An antibody approaching this site on a DUF600 domain-containing protein from Pseudomonadota faced a mixed chemical problem. It had to cover greasy aromatic side chains and satisfy exposed backbone groups without burying the nearby acids unpartnered.

Target sequence: MEEQLRILNELSRILHFSTEIAYNSAHLVYKFNPDEQWYSFSAWYEKNHQNYSPNNFDKISNEAQELCKELHNEMQAHTGGDWRKFVLTLNEKGEAKTQFIYDIQSCMDEFKDD

Starting antibody Fv: VH: QVQLQESGPGLVKPSETLSLTCTVSGFSVSSANLHWVRQAPGKGLEWLGVISKSETLYYNTPFTSRLTISVDTSKNQFSLKLSSVTAADTAVYYCARSRRRALDHWGQGTLVTVSS VL: EIVLTQSPDFQSVTPKEKVTITCRASQSAGKYLHWYQQKPDQSPKLLIKHATELASGIPSRFSGSGSGTDFTLTINSLEAEDAATYYCQQFEKFSATFGQGTKLEIK

Co-folded model of the target and the binder:
């Protein structure tokens, strides 16, 4: 429980400080499929109905992905079960919301009618 | 007119980070699915990962802890970082674009040798 | 993951002869099976996409066939410039995978 909260607070801090934009909302998504052998990460900021990338994508993707893996390990071992997708959202007040999705994940829909 | 070109150091020491950049022209990095593929000398092709048009990253699982793909829209570039390299990471590295899941345009490739 | 096994690994061929290369998938690749040509010291080049579709600018002597788990690349009248290594590749599922390659030489 305490380790899970530490990780979530650190993820929130990293997401918040990876932009100079005064966003309406900030978003981080981590999902994976062990049987298909992939994992996926994305982060973006919304302001006035437009999406913006993090200032230092390299830093956030590296640091945040490790924490997302640690979060999954911690929750699987102790508190939250074996989820497949994690969503972190910050609003403009700095309030965090988390979602954990347990359904098997697919990524091929994004490449469907390309 | 569609072109991709890899650039970066050709020699990297063990345990350090391999860093490559792909510069594209004839299209925007933000409008395409962009991949990294490598080929060890005398070996076959190995898919590393992709950054999608939506800037979502997908990585091949063996590289999960070591591989970072990123994009710089202002320079029309995307990049690869591979940390903690060993001799097994010596390869020609290609960037490539996909459409309808086929890799239809490839860069010329750049050899990276991991050696002391 | 979907493992792709090509046959043969190597073939020495006389010009103007017909060449057939096979690719067998460990599970269905649907229609997302592609063929690439790689000449010495060059990057791969897309030949056939979606099992049967000739890529832009590729000579009609190349053709692809098959579905599901068994796929074939055919070169109907081999030219000297066709000496290369040929790879099949699937992108039905992540992670994308390649076959081990088939090297063609001219005798």
């Amino acid at each position: 429980m305490e380790e899970q909260l530490r990780i979530l607070n650190e993820l929130s801090r990293i997401l918040h400080f990876s932009t100079e934009i005064a966003y309406n909302s900030a978003h981080l998504v981590y999902k994976f499929n062990p049987d298909e052998q992939w994992y996926s990460f994305s982060a973006w900021y919304e302001k006035n109905h437009q999406n913006y990338s993090p200032n230092n994508f390299d830093k956030i993707s590296n640091e945040a992905q490790e924490l997302c893996k640690e979060l999954h390990n911690e929750m699987q071992a102790h508190t939250g079960g074996d989820w497949r997708k994690f969503v972190l959202t910050l609003n403009e007040k700095g309030e965090a919301k988390t979602q954990f999705i347990y359904d098997i994940q697919s990524c091929m829909d994004e490449f469907k009618d390309d | 007119q569609v072109q991709l070109q890899e650039s970066g150091p050709g020699l990297v020491k063990p345990s350090e980070t391999l860093s490559l950049t792909c510069t594209v022209s004839g299209f925007s990095v933000s409008s395409a699915n962009l991949h990294w593929v490598r080929q060890a000398p005398g070996k076959g092709l190995e898919w590393l990962g992709v950054i999608s048009k939506s800037e979502t990253l997908y990585y091949n699982t063996p590289f999960t802890s070591r591989l970072t793909i990123s994009v710089d829209t202002s320079k029309n570039q995307f990049s690869l970082k591979l940390s903690s390299v060993t001799a097994a990471d010596t390869a020609v590295y290609y960037c490539a674009r996909s459409r309808r899941r086929a890799l239809d345009h490839w860069g010329q490739g750049t050899l990276v040798t991991v050696s002391s | 993951e979907i493992v792709l096994t090509q046959s043969p690994d190597f073939q020495s061929v006389t010009p103007k002869e017909k060449v057939t290369i096979t690719c067998r998938a460990s599970q269905s690749a649907g229609k997302y099976l592609h063929w690439y040509q790689q000449k010495p010291d060059q990057s791969p080049k897309l030949l056939i996409k979606h099992a049967t579709e000739l890529a832009s600018g590729i000579p009609s002597r190349f053709s692809g066939s098959g579905s599901g788990t068994d796929f074939t690349l055919t070169i109907n009248s081999l030219e000297a410039e066709d000496a290369a290594t040929y790879y099949c590749q699937q992108f039905e599922k992540f992670s994308a995978t390649f076959g081990q390659g088939t090297k063609l030489e001219i005798k």

Numbering runs sequentially along each chain, not by an antibody scheme; binder residues carry VH or VL, and unprefixed residues belong to the target. All structures and binding changes were computed, with nothing measured in the lab. Each mutant was built from and compared with the parent sequence, meaning the best design up to that point.

The first mutant combined VH S52R, VH R101Q and VL S95F. VH S52 had hydrogen-bonded to E110 and touched F111, VH R101 had rested against M108 and F111, and VL S95 had bonded to the E36 and Q37 backbones. This binder was predicted to bind more weakly than the parent sequence. The new arginine paired with D114, but VH S54 lost its bond to E110. VL F95 traded serine's backbone bonds for nonpolar contacts, so added bulk may have cost useful polar interactions.

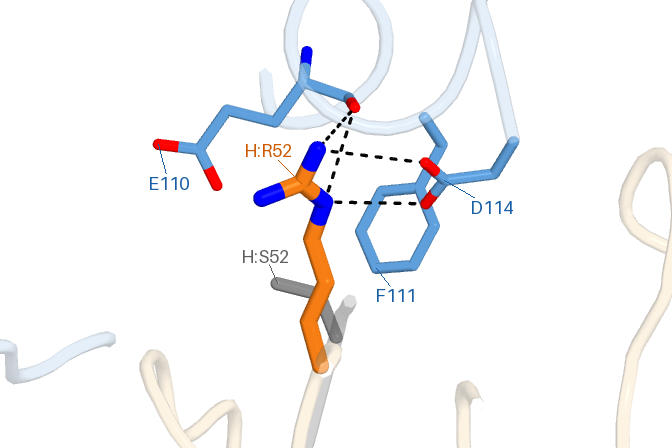
VH S52R beside E110, F111 and D114, with the old side chain gray, the new one orange and target residues blue. Only one of the repeated predictions is pictured each time, with dashes for its possible hydrogen bonds; the text follows the consensus of the predictions, so the two can differ.

Next came VH E55G with VH R100K. The glutamate had hydrogen-bonded to S53, while the arginine had only grazed D114. The modelled effect was to reduce binding. Glycine gave up the S53 bond and lysine stayed peripheral; the missing bond or a floppier loop could have been responsible.

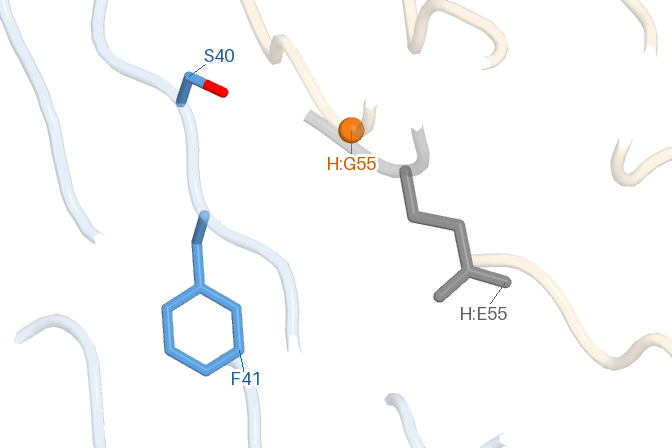
VH E55G near S40 and F41, with the old binder laid onto the new pose.

VH E55M replaced the same S53 partner, while VL E92F replaced a glutamate skimming M108. According to the prediction, this mutant bound far worse. No reliable structure emerged, so contacts could not explain why.

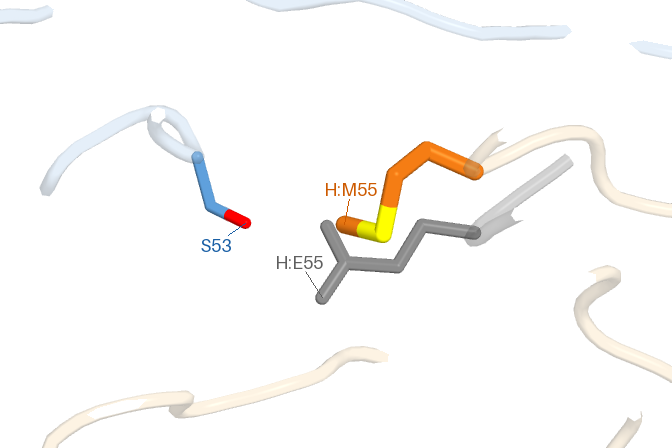
VH E55M shown with S53.

VH S54G and VL S95N changed two hydrogen-bonding serines, one serving E110 and the other the E36 and Q37 backbones. In a word, the computed result was neutral, and the parent sequence stayed. Those bonds disappeared, as did the one from VH E55 to S53. The contacts did not explain this tolerance, but it suggested that none of these bonds was indispensable.

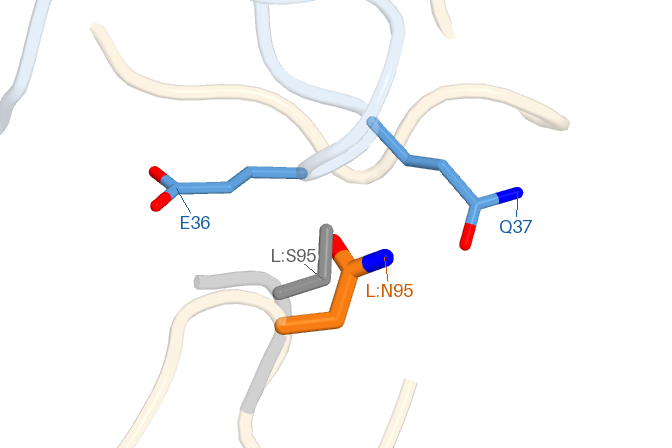
VL S95N beside E36 and Q37.

VH T56I and VH Y58V both altered CDR-H2. The threonine had touched S42; the tyrosine had spanned W38, S40, C107 and F111 and hydrogen-bonded to E110. Predicted binding went up sharply, and both swaps entered the parent sequence. Isoleucine lay against E110 and valine kept W38 and C107, while VH S70 gained a hydrogen bond to D58 and VL K93 a salt bridge to E36. Beta-branched residues favor extended backbones, so the pair may have helped this segment settle along the target's strand.

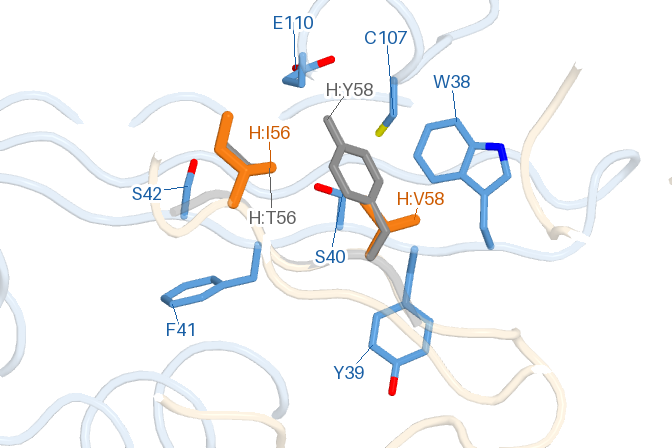
VH Y58V and VH T56I with W38 through S42, C107 and E110.

VL F91H changed a ring that had brushed M108, and VL S95P replaced the serine bonded to E36 and Q37. The calculation suggested poorer binding. Histidine remained marginal, while proline lost both bonds. Because asparagine had shed them without evident cost, proline's rigid backbone or the more polar histidine seemed likelier causes.

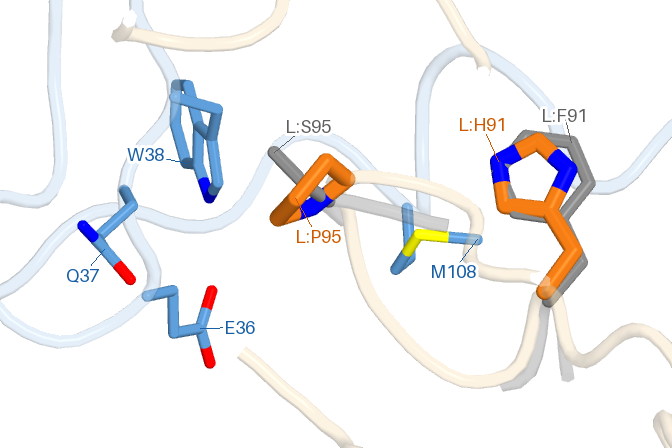
VL S95P and VL F91H near E36, Q37, W38 and M108.

Another mutant paired VH S98E, at a position with no steady contact, with VL F94L, whose original ring had covered W38, C107, M108 and F111. It was predicted to bind more strongly and became the parent sequence. Leucine retained the last three contacts and made a backbone hydrogen bond with W38, while glutamate just reached F111. VH S52 regained an E110 bond, though VH L57 lost one with F41. Leucine may have fitted the patch more comfortably, but neither swap was tested alone.

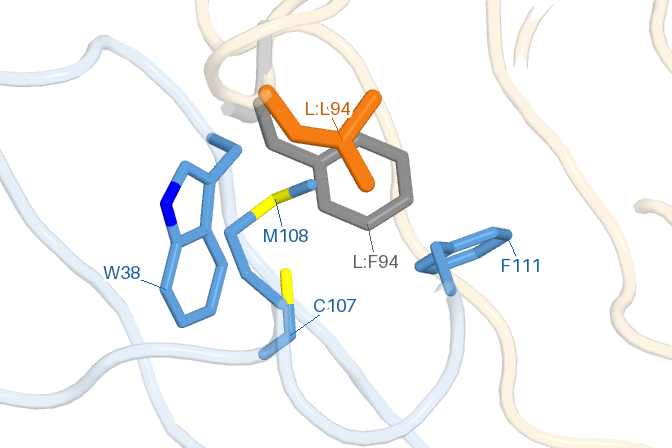
VL F94L among W38, C107, M108 and F111.

VL T52S, VL F91M and VL K93R followed. The threonine had lacked steady contact, the phenylalanine by now lay against M108 and F111, and the lysine had paired with E36. Their computed effect was to improve binding, and all three were kept. Serine stayed uninvolved, methionine touched F111 and arginine preserved the salt bridge. VH I51 met F57 and VH L57 recovered its F41 bond, hinting at a better overall seating.

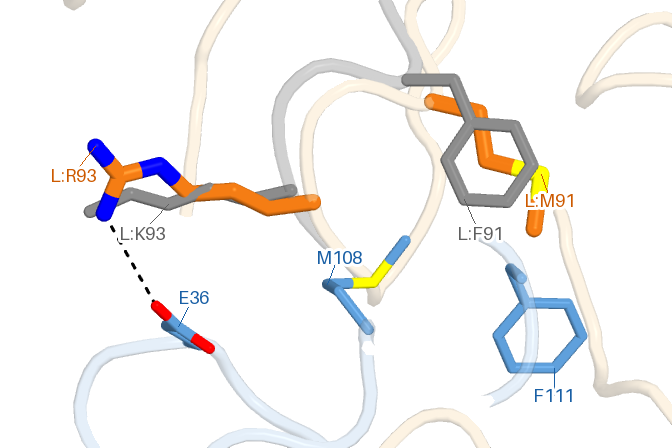
VL K93R and VL F91M with E36, M108 and F111.

VH S52H and VL S95Y put rings in place of serines, the first next to E110 and F111, the second bonded to E36 and Q37. The prediction had this mutant binding far worse. Its placement was uncertain, though crowding would fit the earlier result with large residues at both positions.

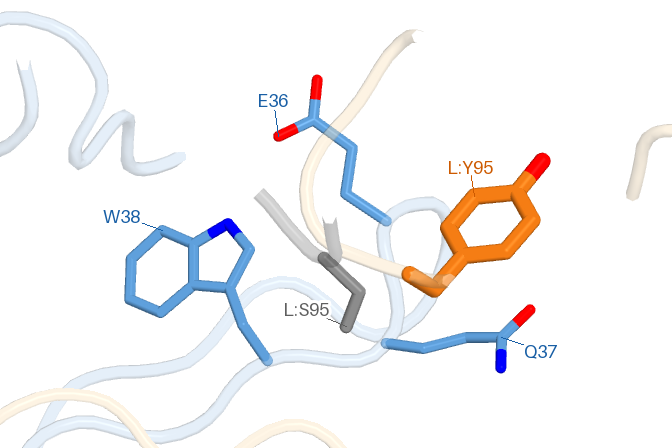
VL S95Y beside E36, Q37 and W38.

VH I56T and VL L94F restored starting residues, alongside VL S95P. The isoleucine had touched E110, the leucine had engaged W38, C107, M108 and F111, and the serine had held E36 and Q37. The predicted verdict was much worse. Threonine hydrogen-bonded to E110 and phenylalanine covered the patch, but proline lost the backbone bonds, and VH contacts with F41 and F57 fell away. The combination may have shifted the whole binder.

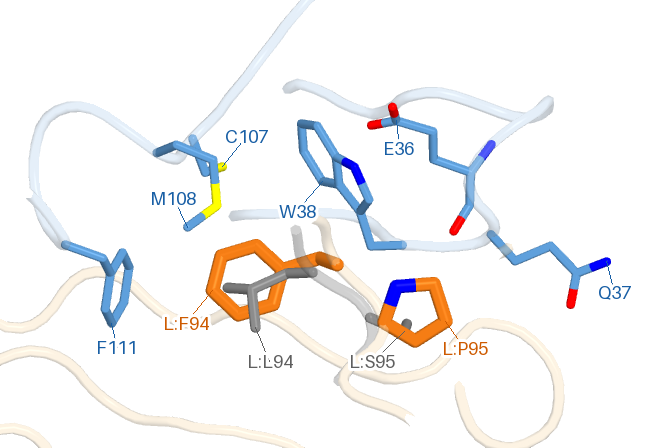
VL L94F and VL S95P with E36 through W38, C107, M108 and F111.

VH V58D and VH R101E introduced two acids. The valine had sat against W38 and C107; the arginine had touched M108 and bonded to the F111 backbone. Modelled binding went down steeply. No dependable structure resulted, but burying a charge or repelling the target's acids were plausible costs.

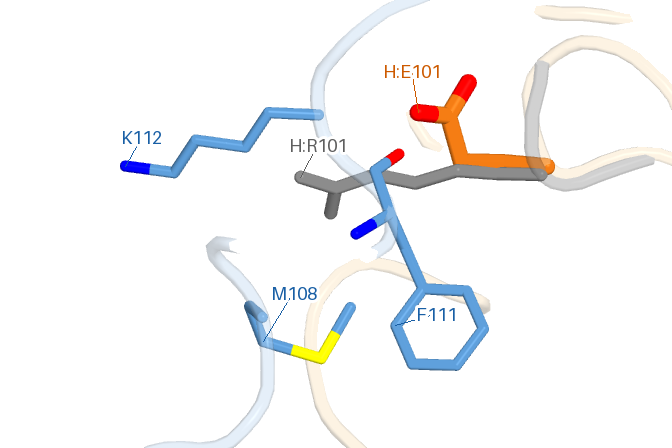
VH R101E near M108, F111 and K112, with the mutant laid onto the earlier design's pose.

VH V58A, VL M91Q and VL L94F changed three residues that together had covered W38, C107, M108 and F111. The calculation pointed to far poorer binding. The complex could not be placed with confidence, so thinner hydrophobic cover from alanine and glutamine, or crowding by phenylalanine, remained guesses.

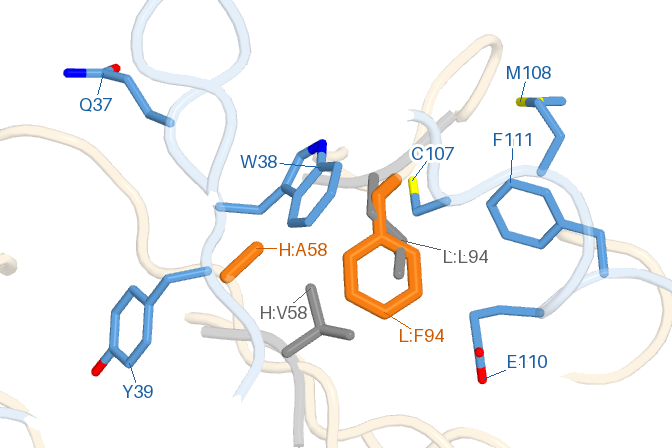
VL L94F and VH V58A around W38, C107, M108 and F111.

VH E55Q replaced a glutamate contacting S53 and F57, and VH R101I replaced the arginine at M108 and F111. This binder was expected to bind more weakly than the parent sequence. Glutamine kept the S53 bond but left F57, isoleucine touched F111 and K112 without the backbone bond, and VL M91 lost F111. Several small losses may have added up.

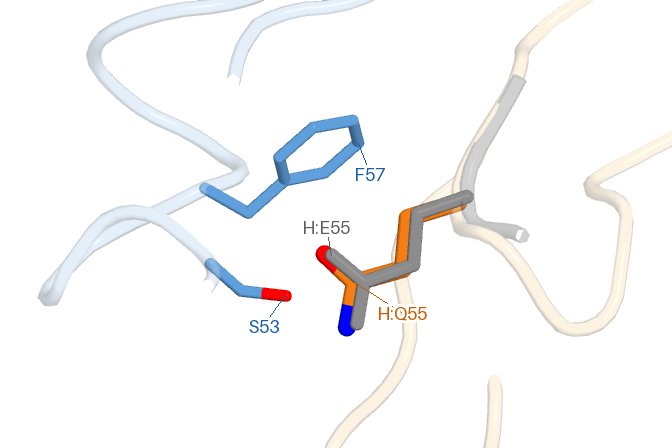
VH E55Q beside S53 and F57.

VH L57Y came with VL R93K and VL S95N. The leucine had made backbone bonds to S40 and F41 while lying against F41 and F57; the arginine had paired with E36, and the serine with E36 and Q37. The predicted effect was reduced binding. Lysine kept the salt bridge and asparagine held only Q37. Tyrosine lost both F41 interactions, and VH I51 and VH S70 left F57, perhaps because the ring pushed the surfaces apart.

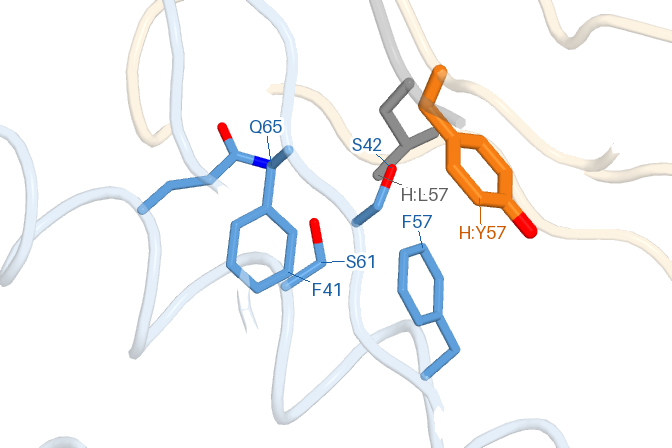
VH L57Y with F41, S42, F57, S61 and Q65.

VL R93H and VL L94W changed the salt-bridge partner of E36 and the leucine against C107, M108 and F111. By the prediction, this mutant bound far worse. No trustworthy structure was obtained; a mostly neutral histidine and an oversized tryptophan were both reasonable suspects.

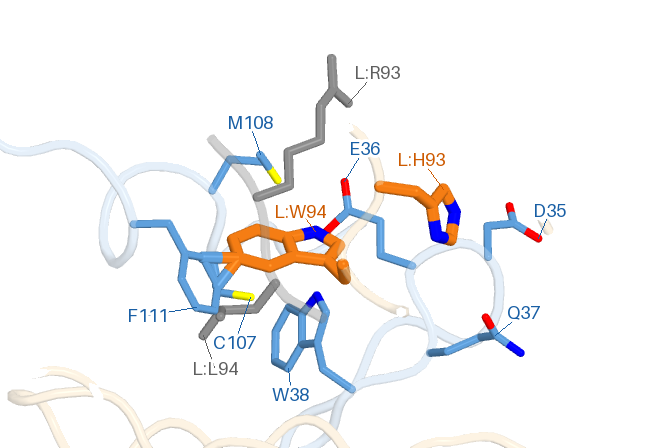
VL L94W and VL R93H near D35 through W38, C107, M108 and F111.

The best design carried VH T56I, VH Y58V, VH S98E, VL T52S, VL F91M, VL K93R and VL F94L. It had a confidently modelled interface and was predicted to bind far better than the start.

Final sequence: VH: QVQLQESGPGLVKPSETLSLTCTVSGFSVSSANLHWVRQAPGKGLEWLGVISKSEILVYNTPFTSRLTISVDTSKNQFSLKLSSVTAADTAVYYCARERRRALDHWGQGTLVTVSS VL: EIVLTQSPDFQSVTPKEKVTITCRASQSAGKYLHWYQQKPDQSPKLLIKHASELASGIPSRFSGSGSGTDFTLTINSLEAEDAATYYCQQMERLSATFGQGTKLEIK

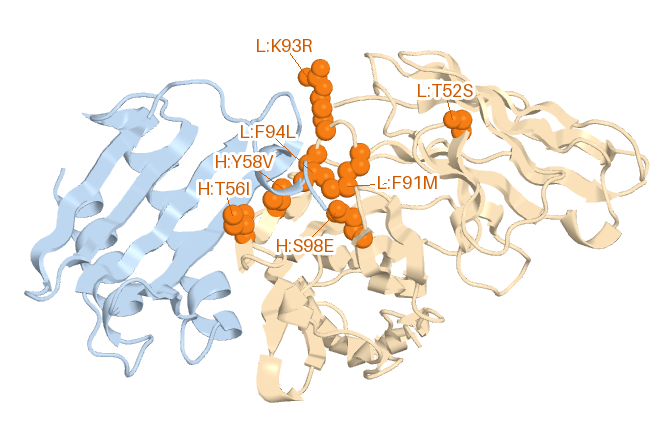
The whole final complex, with the target pale blue, the binder pale orange and side chains differing from the start as orange spheres.

Since swaps always came in groups, preferences at single positions remained inferences. The predictions favored backbone pairing from VH L57, VH Y59 and VH T61 to F41, Y39 and Q37, with isoleucine at VH 56. Over W38, C107, M108 and F111, they favored medium-sized nonpolar side chains: VH V58, VL M91 and VL L94. Around that patch, the preferred design offered small hydrogen-bonding residues at VH 52 and VL 95, glutamate at VH 55, arginine at VH 101, and positive partners for E36 and D58 in VL R93 and VH K81. The predictions argued against combinations that put bulk at VH 52, rings at VH 57, VL 94 or VL 95 (proline included at the last), alanine at VH 58, or acids against the hydrophobic patch.